Variants of a minibinder against a gammaproteobacterial chaperone

The target is a chaperone protein from Gammaproteobacteria.

Target sequence: MSVYEKMSEKELDQLANYIVSIVQNGASLKDEGAIPEGFMEGIYSFAYDFYQKGKLDEAEAIFKFLCLYDFYNVDYIMGLAAVKQLKKQYQVAIDLYALAYLNAKNDYRPVFYAGQCNLSLGDKEKAKYCFDQVSKNIKDQSMKERADVYLESLKDIPLVVLNTEKEAQYD

Starting binder sequence: SPLLERLAELFKKAARGEPMTDEEIAEARRLLEIASRLNDAVVANQAERIDRGELDRIAQYIRGGD

All structures and binding outcomes here are computed, not measured.

Round 1 makes the binder mutations K12L and I62H. Lys12 lies against target Phe39, and Ile62 against target Ala98, Tyr129 and Cys130. The predicted effect on binding is detrimental. Leu12 adds target Gly42 and Ile43, but His62 makes only a backbone hydrogen bond, so lost hydrophobic packing probably outweighs the gain.

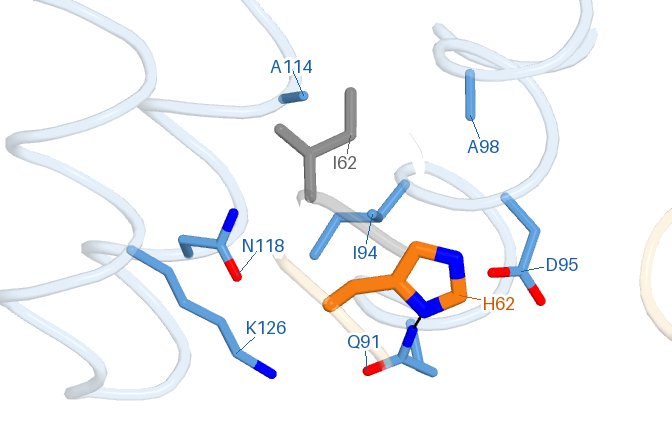
I62H near target Ala98, Asn118 and Lys126, with the old side chain gray, the new one orange and target residues blue. Only one of the repeated predictions is pictured each time, with dashes for its possible hydrogen bonds; the text follows the consensus of the predictions, so the two can differ.

Round 2 tries S36A and L38E. Ser36 hydrogen-bonds to target Lys64, and Leu38 sits among target Leu15, Ala16, Ile19 and Leu68. Predicted affinity turns out far lower. No reliable pose emerges, though burying a carboxylate among hydrocarbons and removing a hydrogen bond could both be costly.

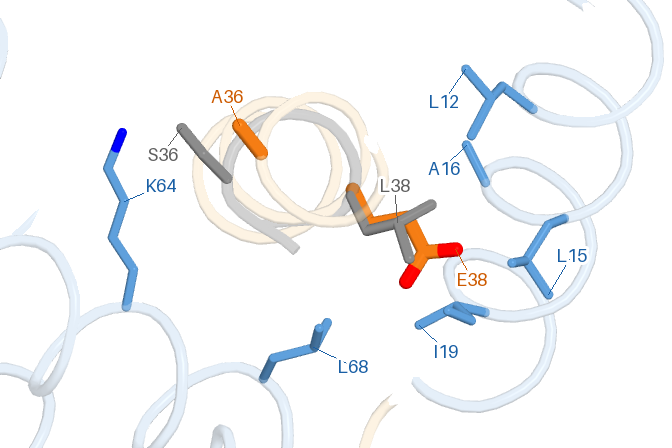
L38E and S36A laid onto the earlier design's pose, near target Leu15, Ile19, Lys64 and Leu68.

Round 3 pairs R30G with Y61E. Arg30 forms a salt bridge with target Glu5, while Tyr61 touches target Lys126, Tyr129, Val160 and Leu162. In the prediction, the binder appears to match the running best, which remains the starting design. Gly30 makes no lasting contact, but Glu61 keeps Tyr129 and pairs with the charge of Lys126, perhaps offsetting the losses.

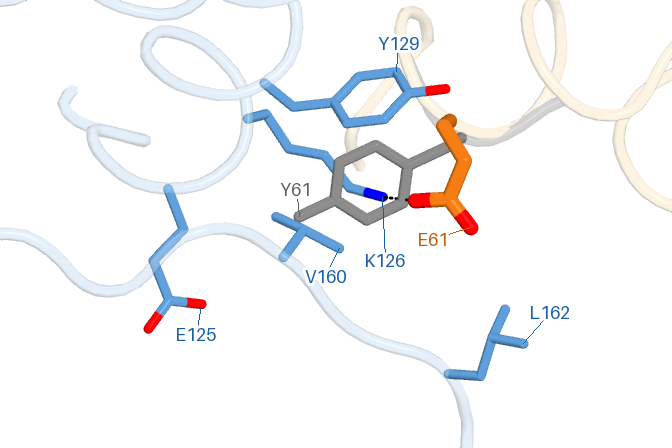
Y61E beside target Lys126, Tyr129, Val160 and Leu162.

Round 4 introduces L3F and D40V. Leu3 touches target Tyr4, and Asp40 forms a salt bridge with target Lys64. The computed effect on binding is strongly detrimental. The variant cannot be placed with confidence, and either the missing charge or the bulkier ring could be responsible.

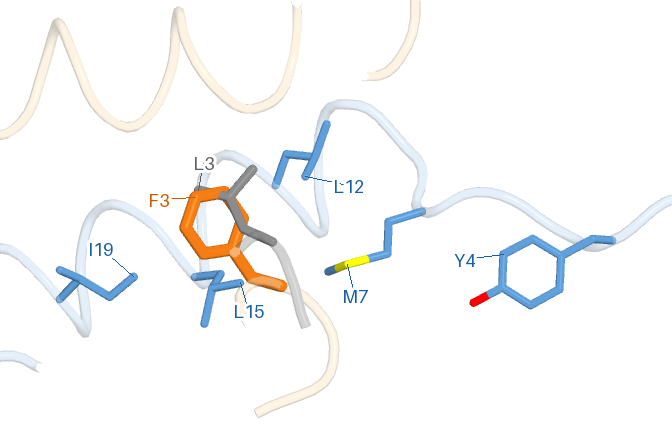
L3F near target Tyr4, Met7 and Leu12.

Round 5 makes K12Y and A47T. Lys12 rests on target Phe39, while Ala47 only grazes target Leu99. Predicted affinity turns out higher, and both mutations are carried forward. Tyr12 covers target Phe39 and Gly42, and Thr47 meets target Asp95 and Leu99. Either may help by filling space at the interface.

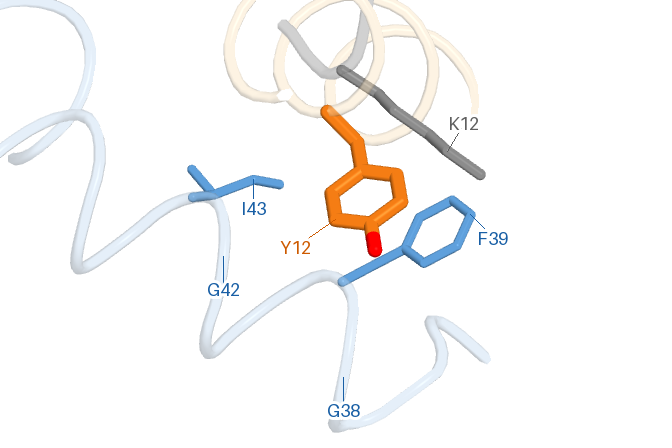
K12Y beside target Phe39, Gly42 and Ile43.

Round 6 tries R63S and D66R. Arg63 forms a salt bridge with target Asp95, whereas Asp66 has no stable partner. The binder is predicted to outbind the running best and replaces it. Ser63 hydrogen-bonds to Asp95, while Arg66 takes over the bridge and touches target Gln91. Removing an acid near Asp95 while giving it two polar partners plausibly helps.

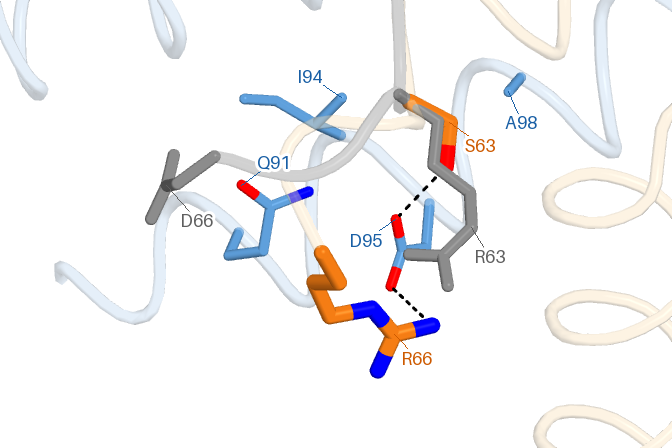
R63S and D66R near target Gln91 and Asp95.

Round 7 combines Y12A and S63R. Tyr12 lies on target Phe39, and Ser63 hydrogen-bonds to target Asp95. The modelled effect on binding is unfavorable. Ala12 still reaches Phe39 but offers less surface. Arg63 regains its bridge to Asp95 as binder Arg66 loses its own, suggesting that the arginines compete.

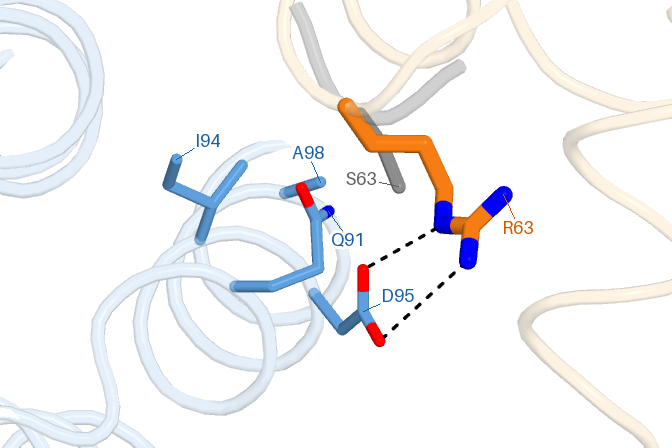
S63R beside target Gln91 and Asp95.

Round 8 makes A14V and L38I. Ala14 touches target Phe46, and Leu38 occupies the patch around target Ile19. Computed affinity comes out lower. Both new residues keep their partners, and Ile38 adds target Leu12, although binder Arg66 loses its salt bridge. The contacts give no clear explanation, but β-branched side chains may suit these helices less well.

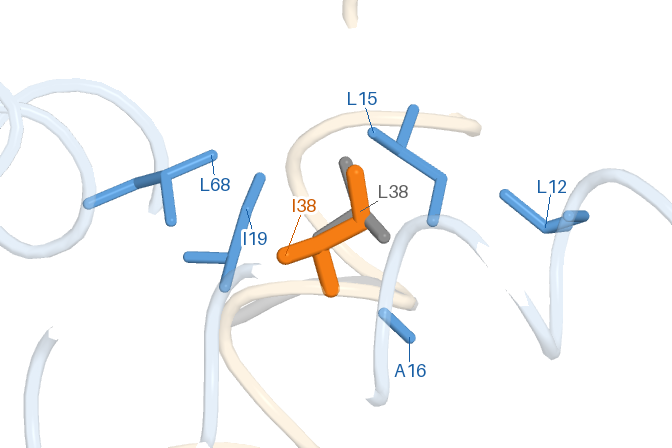
L38I among target Leu12, Leu15, Ala16, Ile19 and Leu68.

Round 9 introduces F11V and D51R. Phe11 contacts target Ile43, Ile62 and Phe65, while Asp51 makes no lasting contact. The binder is predicted to outbind the running best by a wide margin, and both mutations are kept. Val11 trades Phe65 for target Phe46, and Arg51 replaces binder Arg66 in the bridge to target Asp95. Binder Ala8 and Tyr12 also gain contacts, so a more closely seated first helix and better charge pairing may both contribute.

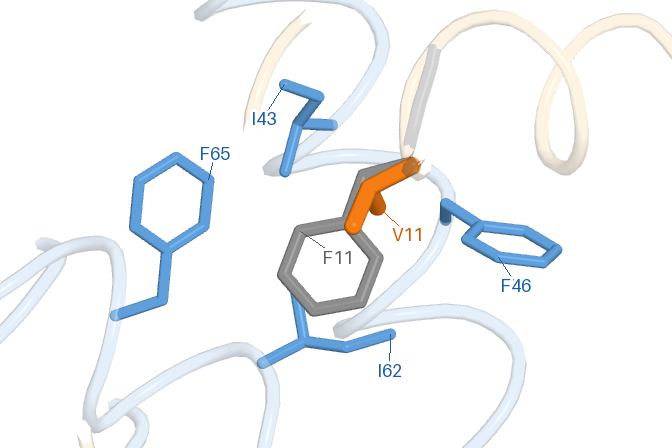
F11V among target Ile43, Phe46, Ile62 and Phe65.

Round 10 tries E27G and S36Y. Glu27 lies near the like-charged target Glu5, and Ser36 hydrogen-bonds to target Lys64. The predicted effect on binding is severely detrimental. No dependable pose is found. Glycine may loosen the helix or tyrosine may crowd the interface, outweighing any relief of repulsion.

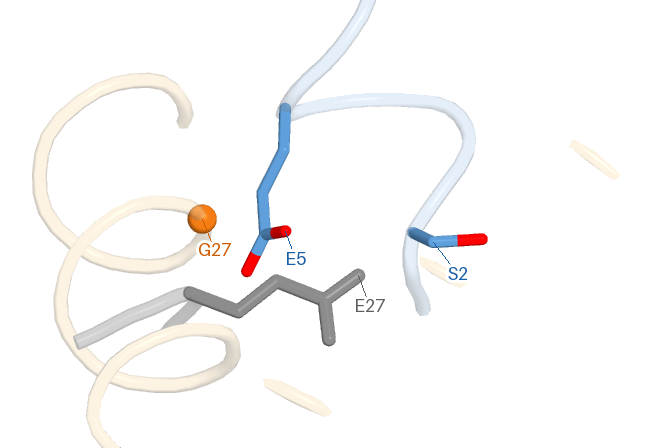
E27G near target Ser2 and Glu5.

Round 11 pairs L38A with I62Q. Leu38 contacts target Leu12, Leu15, Ala16, Ile19 and Leu68, and binder Ile62 meets target Val111 and Cys130. Modelled affinity turns out lower. Ala38 retains only Ala16 and Leu68, and Gln62 merely brushes its neighbors, suggesting that both sites need hydrophobic bulk.

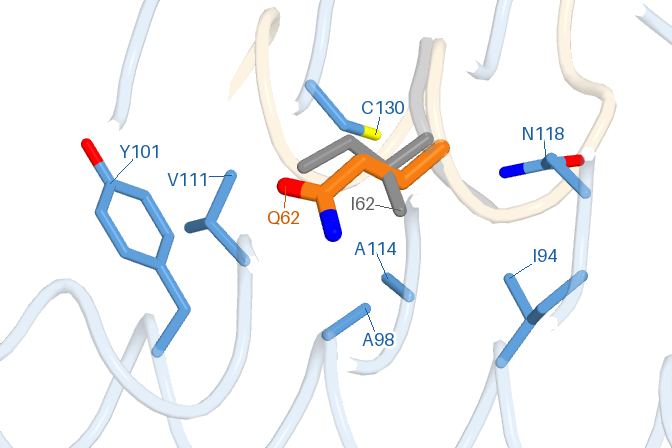
I62Q near target Ala98, Val111 and Cys130.

Round 12 makes A15L and R51Y. Ala15 touches target Phe46, and Arg51 forms a salt bridge with target Asp95. The binder is expected to underperform the running best. Leu15 adds target Gly42, while Tyr51 hydrogen-bonds to Asp95. A neutral partner may serve that acid less well, although the larger leucine could also matter.

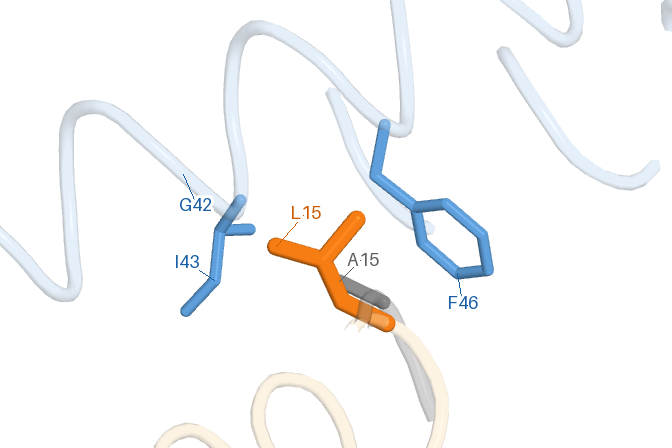
A15L beside target Gly42, Ile43 and Phe46.

Round 13 combines A8E and I50V. Ala8 rests against target Ile35 and Phe65, and Ile50 against target Ala98, Leu99 and Leu102. The computed effect on binding is strongly unfavorable. Glu8 loses Phe65, Val50 scarcely reaches the leucines, and binder Leu4 and Val11 shed contacts. A charge in nonpolar surroundings and an underfilled patch are both plausible causes.

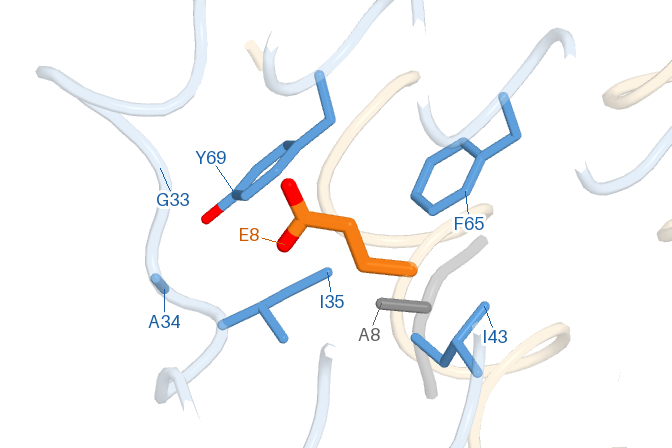
A8E near target Ile35, Phe65 and Tyr69.

Round 14 tries A8Y and R37F. Ala8 touches target Ile35 and Phe65, while Arg37 pairs with target Glu9 and leans on target Leu12. Predicted affinity is far lower. Tyr8 gains target Phe39 and Ile43 but loses Phe65, and Phe37 keeps only Leu12. Crowding at position 8, the lost salt bridge or both may account for this.

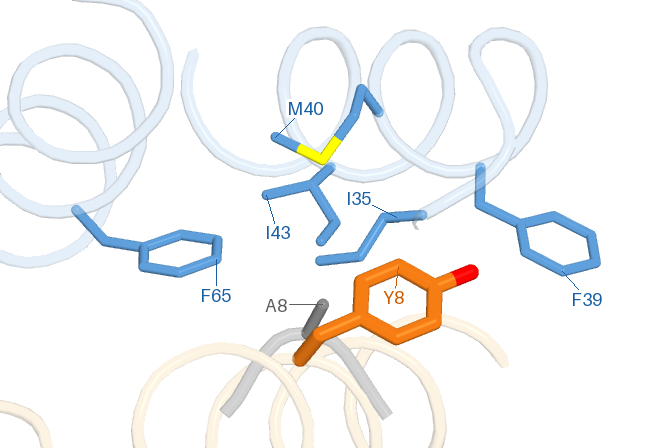
A8Y among target Ile35, Phe39, Ile43 and Phe65.

Round 15 introduces L7M and V43L. Leu7 contacts target Phe65, and Val43 contacts target Leu96. As modelled, the binder appears to underperform the running best. Both contacts survive and Leu43 adds target Phe71, while binder Leu32 loses target Ala61. These small shifts do not readily explain the result.

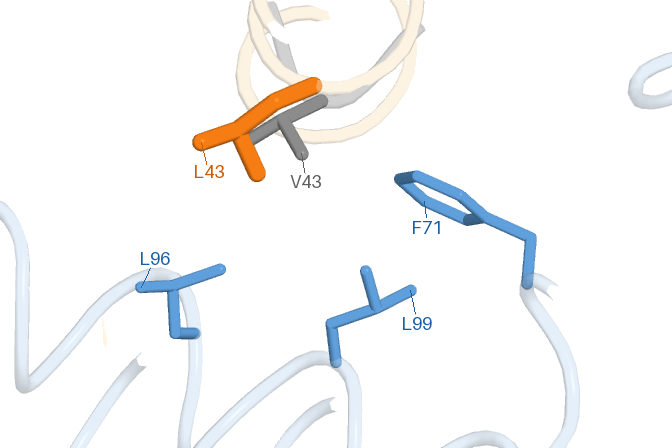
V43L beside target Phe71, Leu96 and Leu99.

Round 16 makes Y12F and I50K. Tyr12 covers target Phe39, Gly42 and Ile43, and Ile50 covers target Ala98, Leu99 and Leu102. The predicted effect on binding is a large loss. Phe12 keeps the same partners, whereas Lys50 leaves both leucines and pairs with target Asp95. The new salt bridge probably cannot repay the lost hydrophobic contact.

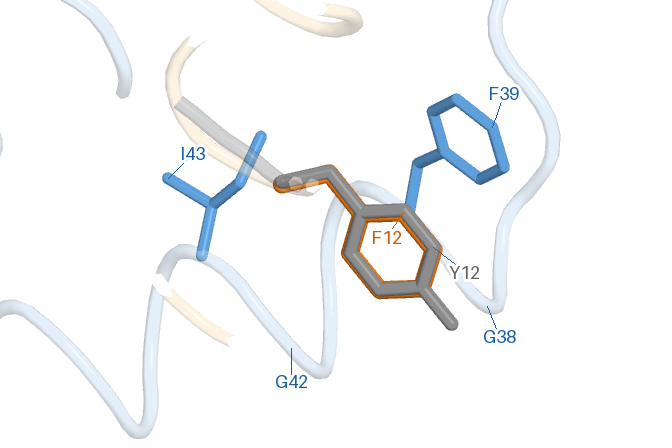
Y12F beside target Phe39, Gly42 and Ile43.

Round 17 pairs L3W with Y12M. Leu3 touches target Tyr4, and Tyr12 lies across target Phe39, Gly42 and Ile43. Computed affinity turns out essentially unchanged, so the running best stays. Trp3 adds target Leu68 and Met12 preserves the tyrosine's contacts, suggesting that position 12 may not need a ring.

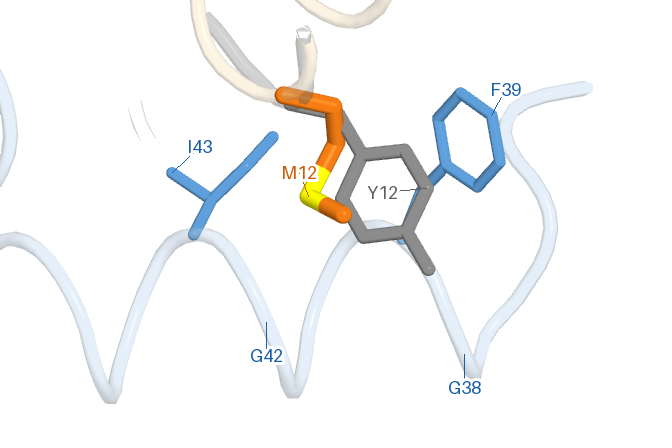
Y12M beside target Phe39, Gly42 and Ile43.

The best design overall comes from round 9. It carries F11V, K12Y, A47T, D51R, R63S and D66R, and is predicted to bind far better than the start.

Final binder sequence: SPLLERLAELVYKAARGEPMTDEEIAEARRLLEIASRLNDAVVANQTERIRRGELDRIAQYISGGR

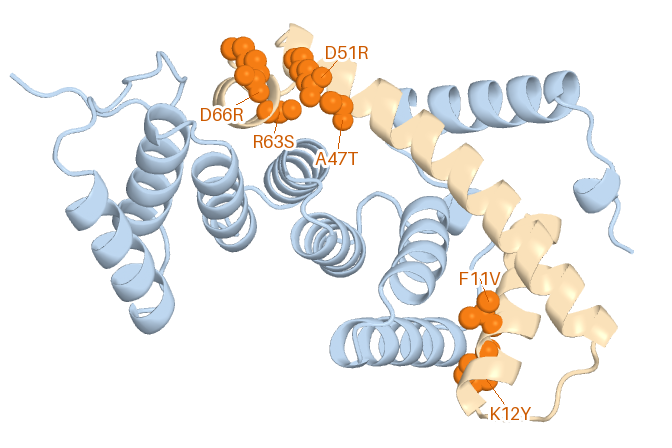
The final complex, with the target pale blue, the binder pale orange and side chains that differ from the start as orange spheres.

Because the mutations come in pairs, the preference at any one position is an inference. The predictions favor aliphatic anchors on the binder: Leu38 in the patch around target Ile19 and Leu68, Ile50 on target Leu99 and Leu102, and Ile62 against target Val111 and Cys130. Along the binder's first helix, which faces target Phe39, Phe46 and Phe65, they favor a small Ala8, a compact Val11 and a larger, mostly nonpolar residue such as tyrosine or methionine at 12.

Around these anchors, the predictions favor complementary polar groups: binder Arg51 and Ser63 for target Asp95, binder Ser36 and Asp40 for target Lys64, and binder Arg37 for target Glu9. Binder positions 30 and 61 appear more tolerant. The predictions disfavor making the anchors smaller, polar or charged, placing bulk or charge at position 8, and removing the partners of target Lys64.